# A helical minibinder against a Bacteriovorax alpha/beta hydrolase

The site on this alpha/beta hydrolase, from an unclassified Bacteriovorax, mixes exposed hydrophobic side chains with acidic residues and loop backbone. A binder has to cover the greasy patches while leaving the polar groups beside them either a partner or access to water.

Target sequence: MTHIETKIQTDLPLKYLSQSSPNSAGKPMIIFLHGLGSDEADLFELKNEFPQDYTFISVRAPLDFFNGYQWYQKSDMASEAIQANDVRSSTKLILEFIPAAIKKYQTDSSKVILIGFSQGGIMNYEIGLNHPEAVRGIASLSGKILPSTKVKINVQLDLKKINIFIGHGTHDDVVPFAESVTASELLGKISTTMEFHSYDRLGHSINMTELADLKNWVSRILK

Starting binder, 84 residues: MEKRRKRLRRYLEEIKYWAREFRSILKELIEALKEEEKSGDEEARFFARFLARRAMRMSYRLFEALKKFLREMEEYEEEEEEEE

Modelled complex:
Amino acid sequence: MTHIETKIQTDLPLKYLSQSSPNSAGKPMIIFLHGLGSDEADLFELKNEFPQDYTFISVRAPLDFFNGYQWYQKSDMASEAIQANDVRSSTKLILEFIPAAIKKYQTDSSKVILIGFSQGGIMNYEIGLNHPEAVRGIASLSGKILPSTKVKINVQLDLKKINIFIGHGTHDDVVPFAESVTASELLGKISTTMEFHSYDRLGHSINMTELADLKNWVSRILK
Amino acid sequence: MEKRRKRLRRYLEEIKYWAREFRSILKELIEALKEEEKSGDEEARFFARFLARRAMRMSYRLFEALKKFLREMEEYEEEEEEEE
């Protein structure tokens, strides 16, 4: 029936966990991107909240951070140049991973959704805004748009077709809520399919209201 | 000496990061447990378990950050004693 890979898999450009079923061929794919210092197991359990005939992937970020992983070294811990290089390198790996996963799992290539939290949500902005052809939609949970992502935005790309979910707690003391207000204002001038959801008194985390909104958003954009 | 102070500052920033993450997840776990107790439904129970697992992971990361900070401080003290 459903096949869940509980061991890390290494046959694609990033290490990952996966779940698919006999009914998953030709169906959507959801890829989870974890936050700083976390790993592929963190968000993967959210797969239980989505239709079980989808293919679910949770990727491990390529760089070490203590006993977990990161997508890039933060500029306040490394130089701006190192951060930008890490973002570029991780982006290349994600962009190589997506078509390889589509081929391996035989999913609908037009229905790939990235769901990321914190640093993973920041990476999702890079993919969705600067490589919109790669995905149907991105969700950035408690993330922000990096200056390096912003300066690369090409308004000649068809950014009206990329679907964007922004979710952020008003009391986030790790990635300030203002970062998503700024992102929403920028994307309001560019994207016509962005949704911004704020969660009163939520910190740097996910609550049930955000999860419900995310599920509804995924359902809407995949129809 | 300057490189050691820089490493200690980096470790302290990492401790502050994990402490903020852990505090945030605990707050949400407490709220999720209140909602589960009130509603009793399976989705609320699943979400509480999801947050509990995240909290457990964050506590381990905070512990490891503190351990590295302490090790660095102890090595610094040993080097000063040897110079005397």

Binder helix 1 runs from the target's Phe65 and Phe66, past Asp173 and Val174, to the loop around His204. Binder helix 2 covers the target's Leu46, Ile206, Met208 and Leu211, and offers arginines to its Asp39, Asp42 and Glu45.

All structures and effects on binding here are computed predictions, not measurements. Each step modifies the working design, the best so far, and is compared with it.

## The start of helix 1 and the Met208 patch

Step 1 is R10K, and the predicted interaction with the target is preserved. Binder Arg10 only grazes the target's Met77, and lysine does the same while keeping the positive charge. The working design retains Arg10.

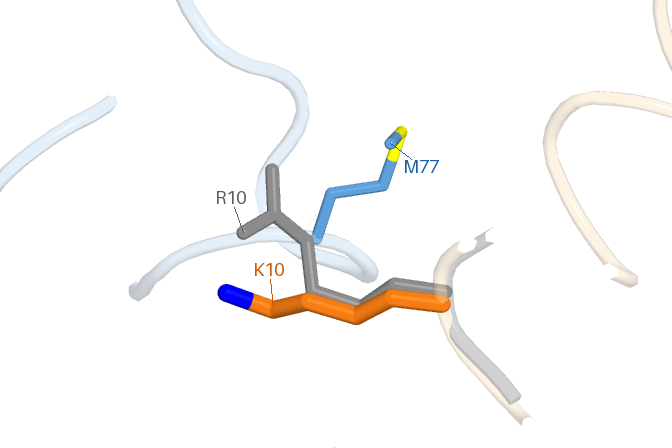
R10K beside target Met77, with the old side chain gray, the new one orange and target residues blue. The close-ups each come from a single predicted structure, whose polar contacts are dashed; a bond that most other predictions lack is treated as absent in the text.

Step 2 is F47I, which according to the structural model increases binding. Binder Ile47 meets the same target residues as Phe47: Ile206, Asn207, Met208 and Leu211. Nearby, binder Phe46 leaves target Asn48 for Leu46 and Leu211, and binder Phe50 reaches target Ile206, although binder Arg54 loses packing against target Asp42. The smaller, branched side chain may let its aromatic neighbors settle onto the hydrophobic surface. F47I is carried forward.

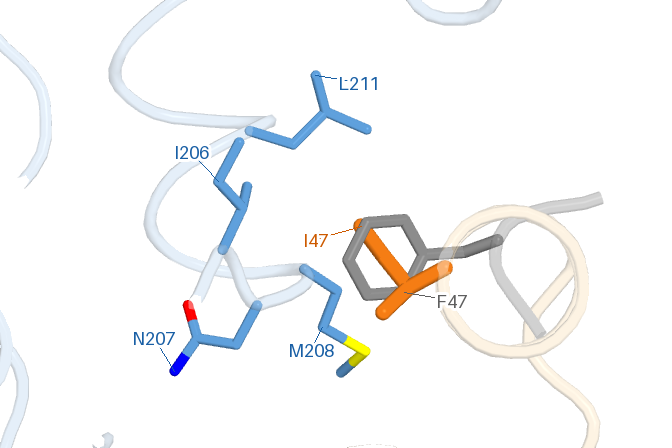
F47I with target Ile206, Asn207, Met208 and Leu211.

## Helix 1, between Phe66 and the Gly203 loop

Step 3 combines Y17F and E28D, and the computed verdict is neutral. Without the hydroxyl, the binder's ring at position 17 still lies against target Phe65 and Phe66, and adds Leu36. Binder Asp28 keeps the glutamate's contact with target Ser205 and gains a hydrogen bond to the Gly203 backbone. These additions bring no net benefit, and neither substitution is kept.

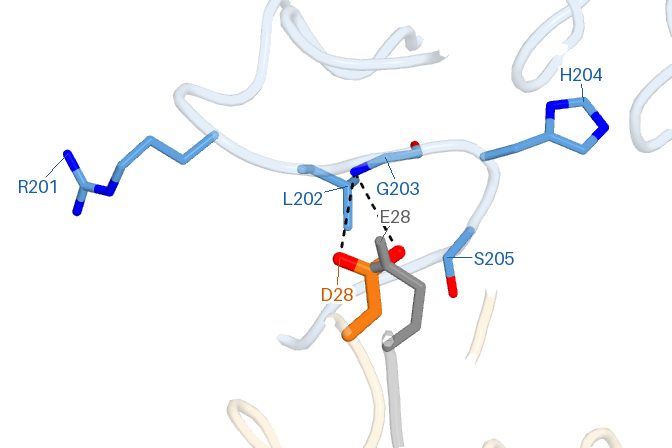
E28D beside the target loop from Arg201 to Ser205.

Step 4 pairs E14D with E28D, and predicted affinity decreases sharply. Binder Asp14 still touches target Phe66, while binder Asp28 again bonds to the target's Gly203 backbone and contacts Leu202 and Ser205. The binder's aromatics rearrange: Tyr17 leaves target Phe65 and Phe66 for Leu36, and Trp18 trades target Phe66 for Phe65. Poorer coverage of these two rings may explain the loss, but it cannot be assigned to either substitution alone. Both are dropped.

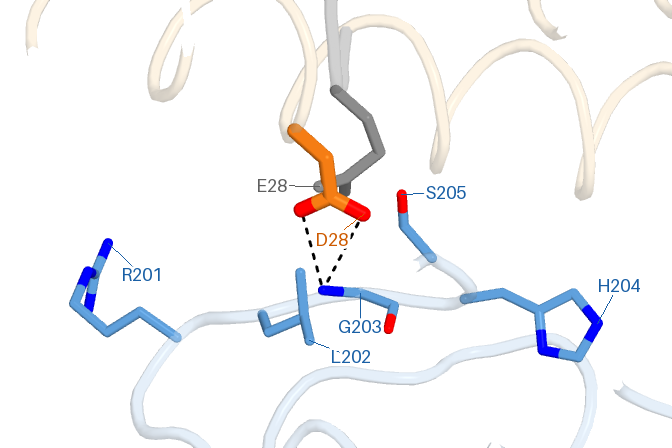
E28D with target Leu202, Gly203 and Ser205 and their loop neighbors.

Step 5 introduces W18M and K27R, and the modelled interaction is strengthened. Binder Trp18 rests on target Gly37 and Phe66, whereas Met18 contacts both Phe65 and Phe66. Binder Tyr11 gains target Phe66 and binder Glu14 gains target Phe65 and Met77, as binder Tyr17 leaves the two phenylalanines. Binder Arg27 brushes target Asp173 and Gly203, where Lys27 has no lasting contact.

Flexible methionine often fits well against aromatic rings, and arginine can reach toward an acid, so either could contribute. Both join the working design.

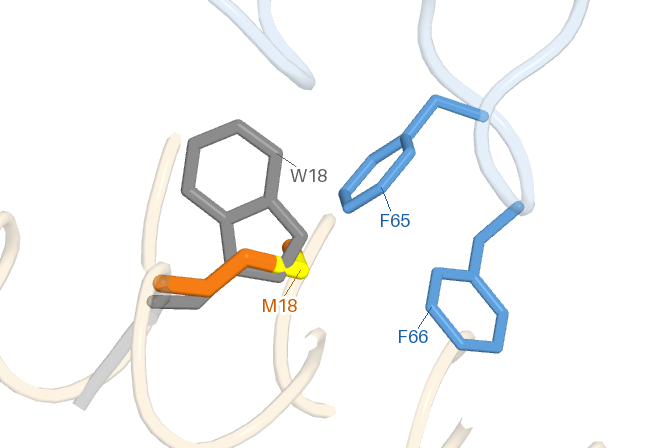
W18M with target Phe65 and Phe66, the old binder laid onto the new pose.

Step 6, R10S with E14D, leaves binding essentially unaffected in the model. In the current working design, Arg10 hydrogen bonds to target Gln73 and the Met77 backbone, while Ser10 simply rests against Met77. Binder Asp14 holds target Phe65 and Phe66 but loses Met77. The arginine's hydrogen bonds appear dispensable, perhaps because water can replace them. Neither substitution is adopted.

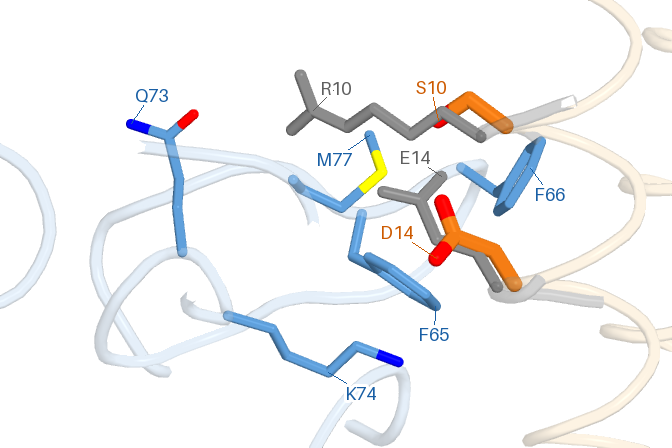
E14D and R10S with target Phe65, Phe66, Gln73, Lys74 and Met77.

Step 7 is E14D alone, and the predicted verdict is neutral. The shorter binder side chain again gives up target Met77 and keeps Phe65 and Phe66, while binder Arg20 gains target Val174. Aspartate is therefore tolerated here, which suggests that the large loss in step 4 depends on the pairing or on the earlier background. Glu14 stays.

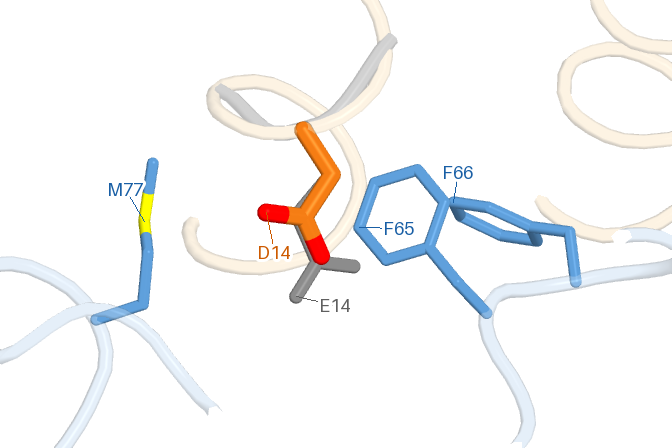
E14D with target Phe65, Phe66 and Met77.

Step 8 is Y11K, and computed affinity is maintained. Both Tyr11 and Lys11 of the binder lean on target Phe66. Lysine's methylene groups can plausibly supply this contact without a ring. The working design keeps Tyr11.

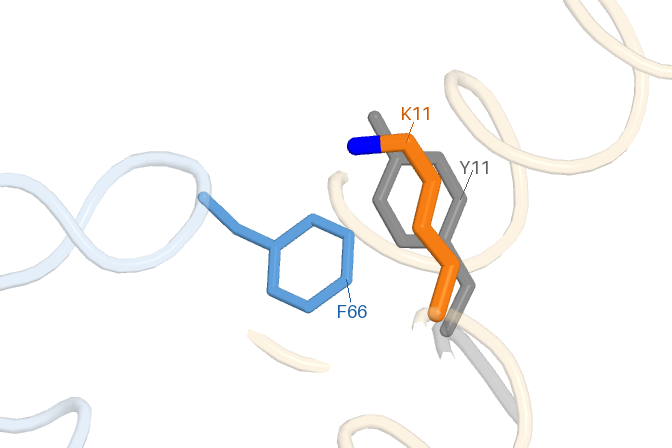
Y11K beside target Phe66.

## The Asp173 loop and the hydrophobic contacts of both helices

Step 9 brings R23H and Y60F, and the predicted interaction is preserved. Binder His23 loses the salt bridge that Arg23 makes with target Asp173 and finds no stable replacement. Binder position 60 skims target Asn67 with either ring. Exposed salt bridges often contribute little after the cost of shedding water, which may apply here. Neither change is kept.

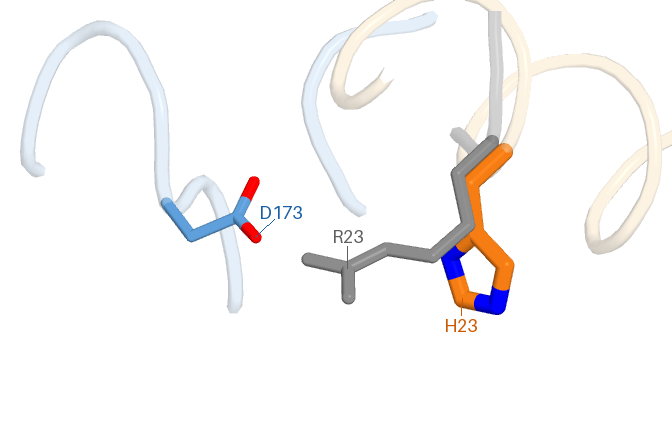
R23H beside target Asp173.

Step 10, Y17A with F50M, decreases binding according to the model. Binder Tyr17 sits among target Leu36, Lys74, Met77 and Val174, and alanine holds none of them. Binder Met50 keeps target Ile206 but lacks the contacts of Phe50 with target Leu43 and Leu46.

The pose shifts, and binder Tyr11 and Glu14 come away from the target's aromatic patch. New hydrogen bonds from binder Ser24 and Glu28 to target Asp173 and Gly203 do not compensate. Lost hydrophobic packing is the likely cause, though the share of each substitution is unknown. Both are dropped.

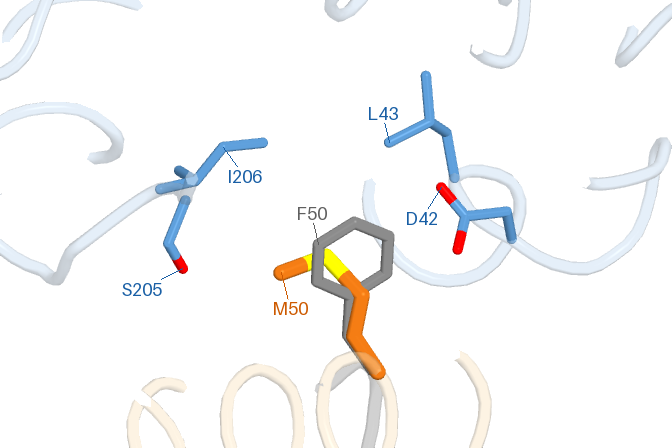
F50M with target Asp42, Leu43, Ser205 and Ile206, the old binder laid onto the new pose.

Step 11 is R20K, for which the modelled verdict is neutral. Binder Arg20 lightly touches target Asp173 and Val174. Lys20 sits more firmly on Val174, while binder Tyr17 loses target Lys74, and these small changes may offset each other. Arg20 remains.

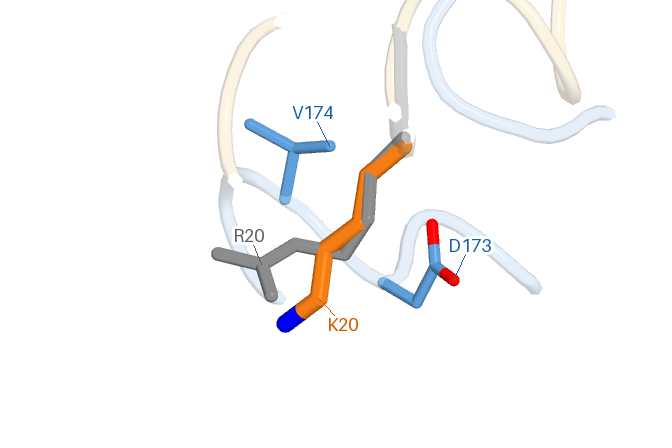
R20K with target Asp173 and Val174.

## Helix 2 and the polar rim

Step 12 combines L51H and R61K, and predicted affinity is maintained. Binder Leu51 hardly reaches target Ser205 and Ile206, whereas His51 hydrogen bonds to the Ile206 backbone. Binder Phe50, however, loses its contact with that isoleucine. Binder Lys61 gives up the arginine's hydrogen bond to the target's Asn67 backbone but keeps the salt bridge to Asp39, suggesting that either cation can serve. The working design is unchanged.

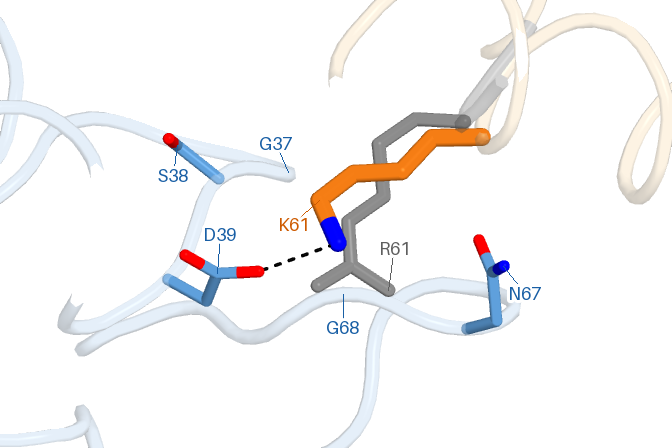
R61K with target Gly37, Ser38, Asp39, Asn67 and Gly68.

Step 13 is K68R, and the computed interaction is preserved. Binder Arg68 lies against target Phe66 as lysine does, and adds a hydrogen bond to its backbone. That bond may only replace one made with water. Lys68 is retained.

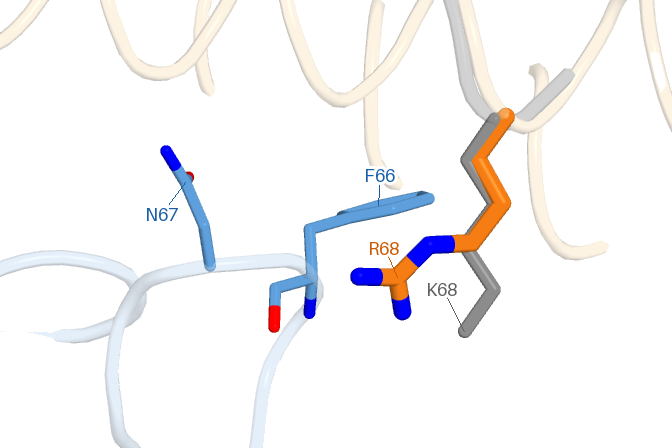
K68R with target Phe66 and Asn67.

Step 14, F46K, leaves binding about the same in the structural model. Binder Phe46 covers target Leu46, Glu49 and Leu211, while Lys46 only brushes Asn48 and Glu49. On the other helix, binder Glu14 exchanges packing against target Phe66 and Met77 for a salt bridge to Lys74, and binder Arg20 bonds to the target's Asp173 backbone. The contacts do not clearly explain why losing the ring costs so little. Phe46 stays.

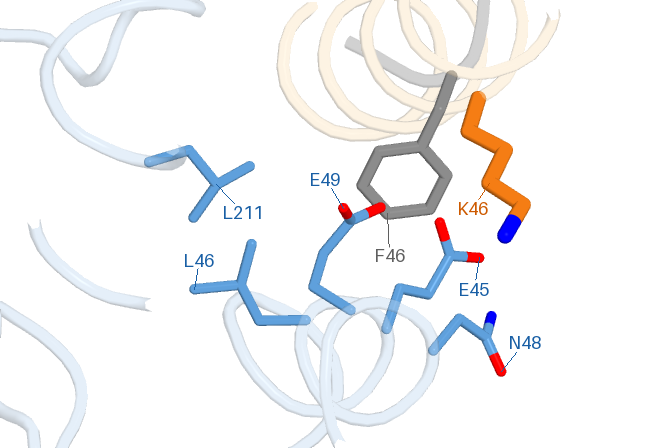
F46K with target Glu45, Leu46, Asn48, Glu49 and Leu211.

Step 15 pairs E21H with R53K, and the predicted verdict is neutral. Binder His21 contacts target His204 just as Glu21 does. Binder Lys53 keeps the arginine's salt bridge to target Glu45 and also lies along that side chain. Each replacement seems to fill the existing role, and neither is adopted.

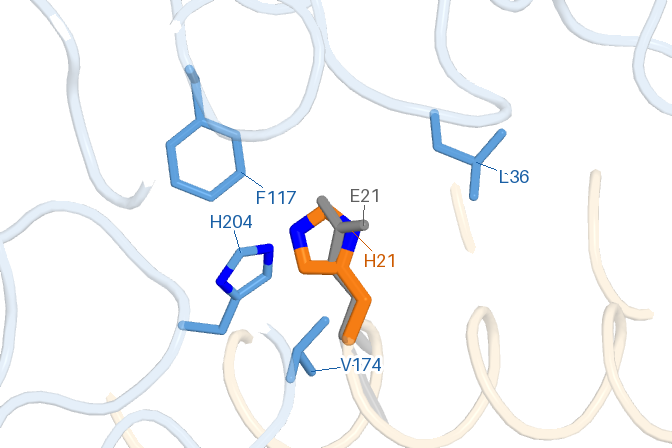
E21H with target Leu36, Phe117, Val174 and His204.

## The loops around Phe66 and Ser205

Step 16 is I15V with Y60D, and expected affinity decreases. Binder Ile15 reaches target Phe66, but valine, one carbon smaller, has no stable contact. Binder Asp60, like Tyr60, only grazes target Asn67, and binder Glu28 loses target Asn207. The cost could come from thinner packing around Phe66, or from aspartate, a poor helix former that also adds negative charge near an acidic surface. This step cannot separate the two, and both are dropped.

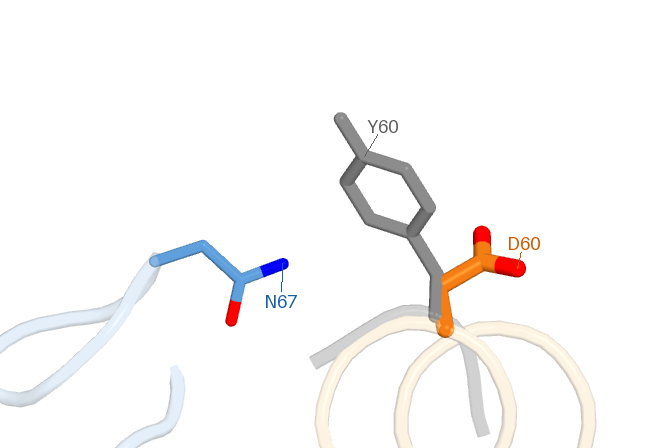
Y60D beside target Asn67.

Step 17 combines I25L and E28D, and the predicted interaction is strengthened. Binder position 25 makes only glancing contact with target Ser205 as either isomer. Binder Glu28 lies against target Leu202, Ser205 and Asn207, whereas Asp28 contacts Leu202, Gly203 and Ser205 and hydrogen bonds to both the Gly203 backbone and Ser205. Elsewhere, binder Arg57 gains a salt bridge to target Glu45, while some packing is lost, including that of binder Phe50 on target Leu43.

The shorter carboxylate appears to fit this loop, but E28D also occurs in a neutral pair in step 3 and a strongly unfavorable one in step 4. Any benefit may therefore depend on Leu25 or on the substitutions from step 5. I25L and E28D are carried forward together.

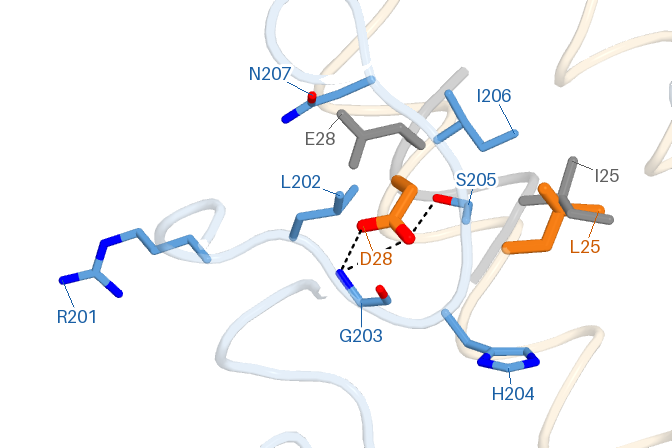
E28D and I25L with the target loop from Arg201 to Asn207.

## The whole interface

The best design carries W18M, I25L, K27R, E28D and F47I. It is predicted to bind far better than the starting design, and its interface is modelled with confidence.

Final binder: MEKRRKRLRRYLEEIKYMAREFRSLLRDLIEALKEEEKSGDEEARFIARFLARRAMRMSYRLFEALKKFLREMEEYEEEEEEEE

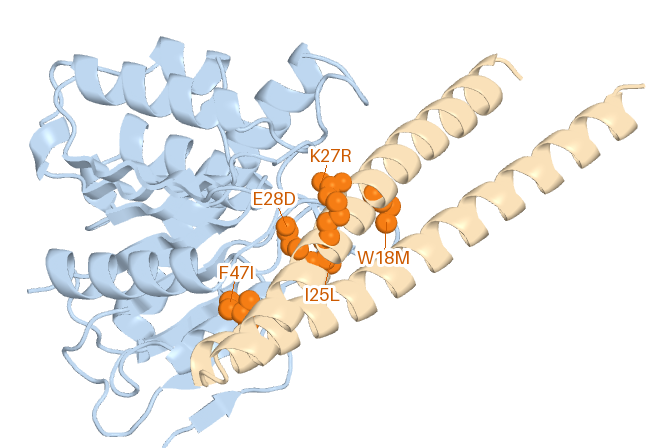
The final complex, with the target pale blue, the binder pale orange and side chains that differ from the start as orange spheres.

The predictions favor hydrophobic coverage from both helices. Around target Phe65 and Phe66, the preferred binder has Ile15 and a flexible Met18, the latter introduced together with Arg27, which ends up paired with target Asp173. Binder positions 11, 14 and 68 flank this patch and tolerate the alternatives tried singly. Binder position 17 is best left aromatic, facing target Leu36 and Val174. On helix 2, isoleucine is favored over phenylalanine at position 47, against target Met208 and Leu211, with binder Phe50 spanning target Leu46 and Ile206.

For the polar surface, the predictions favor binder Asp28, alongside Leu25, to hydrogen bond with target Gly203 and Ser205. Cations at binder positions 53, 54, 57 and 61 face the target's acidic stretch from Asp39 to Glu45, and lysine is tolerated at 53 and 61. Adding a peripheral hydrogen bond, as at binder position 68, brings little.

The combinations the predictions disfavor are shrinking binder positions 17 and 50 together, trimming Ile15 while placing an acid at 60, and shortening both Glu14 and Glu28 in the background that still has Trp18 and Lys27.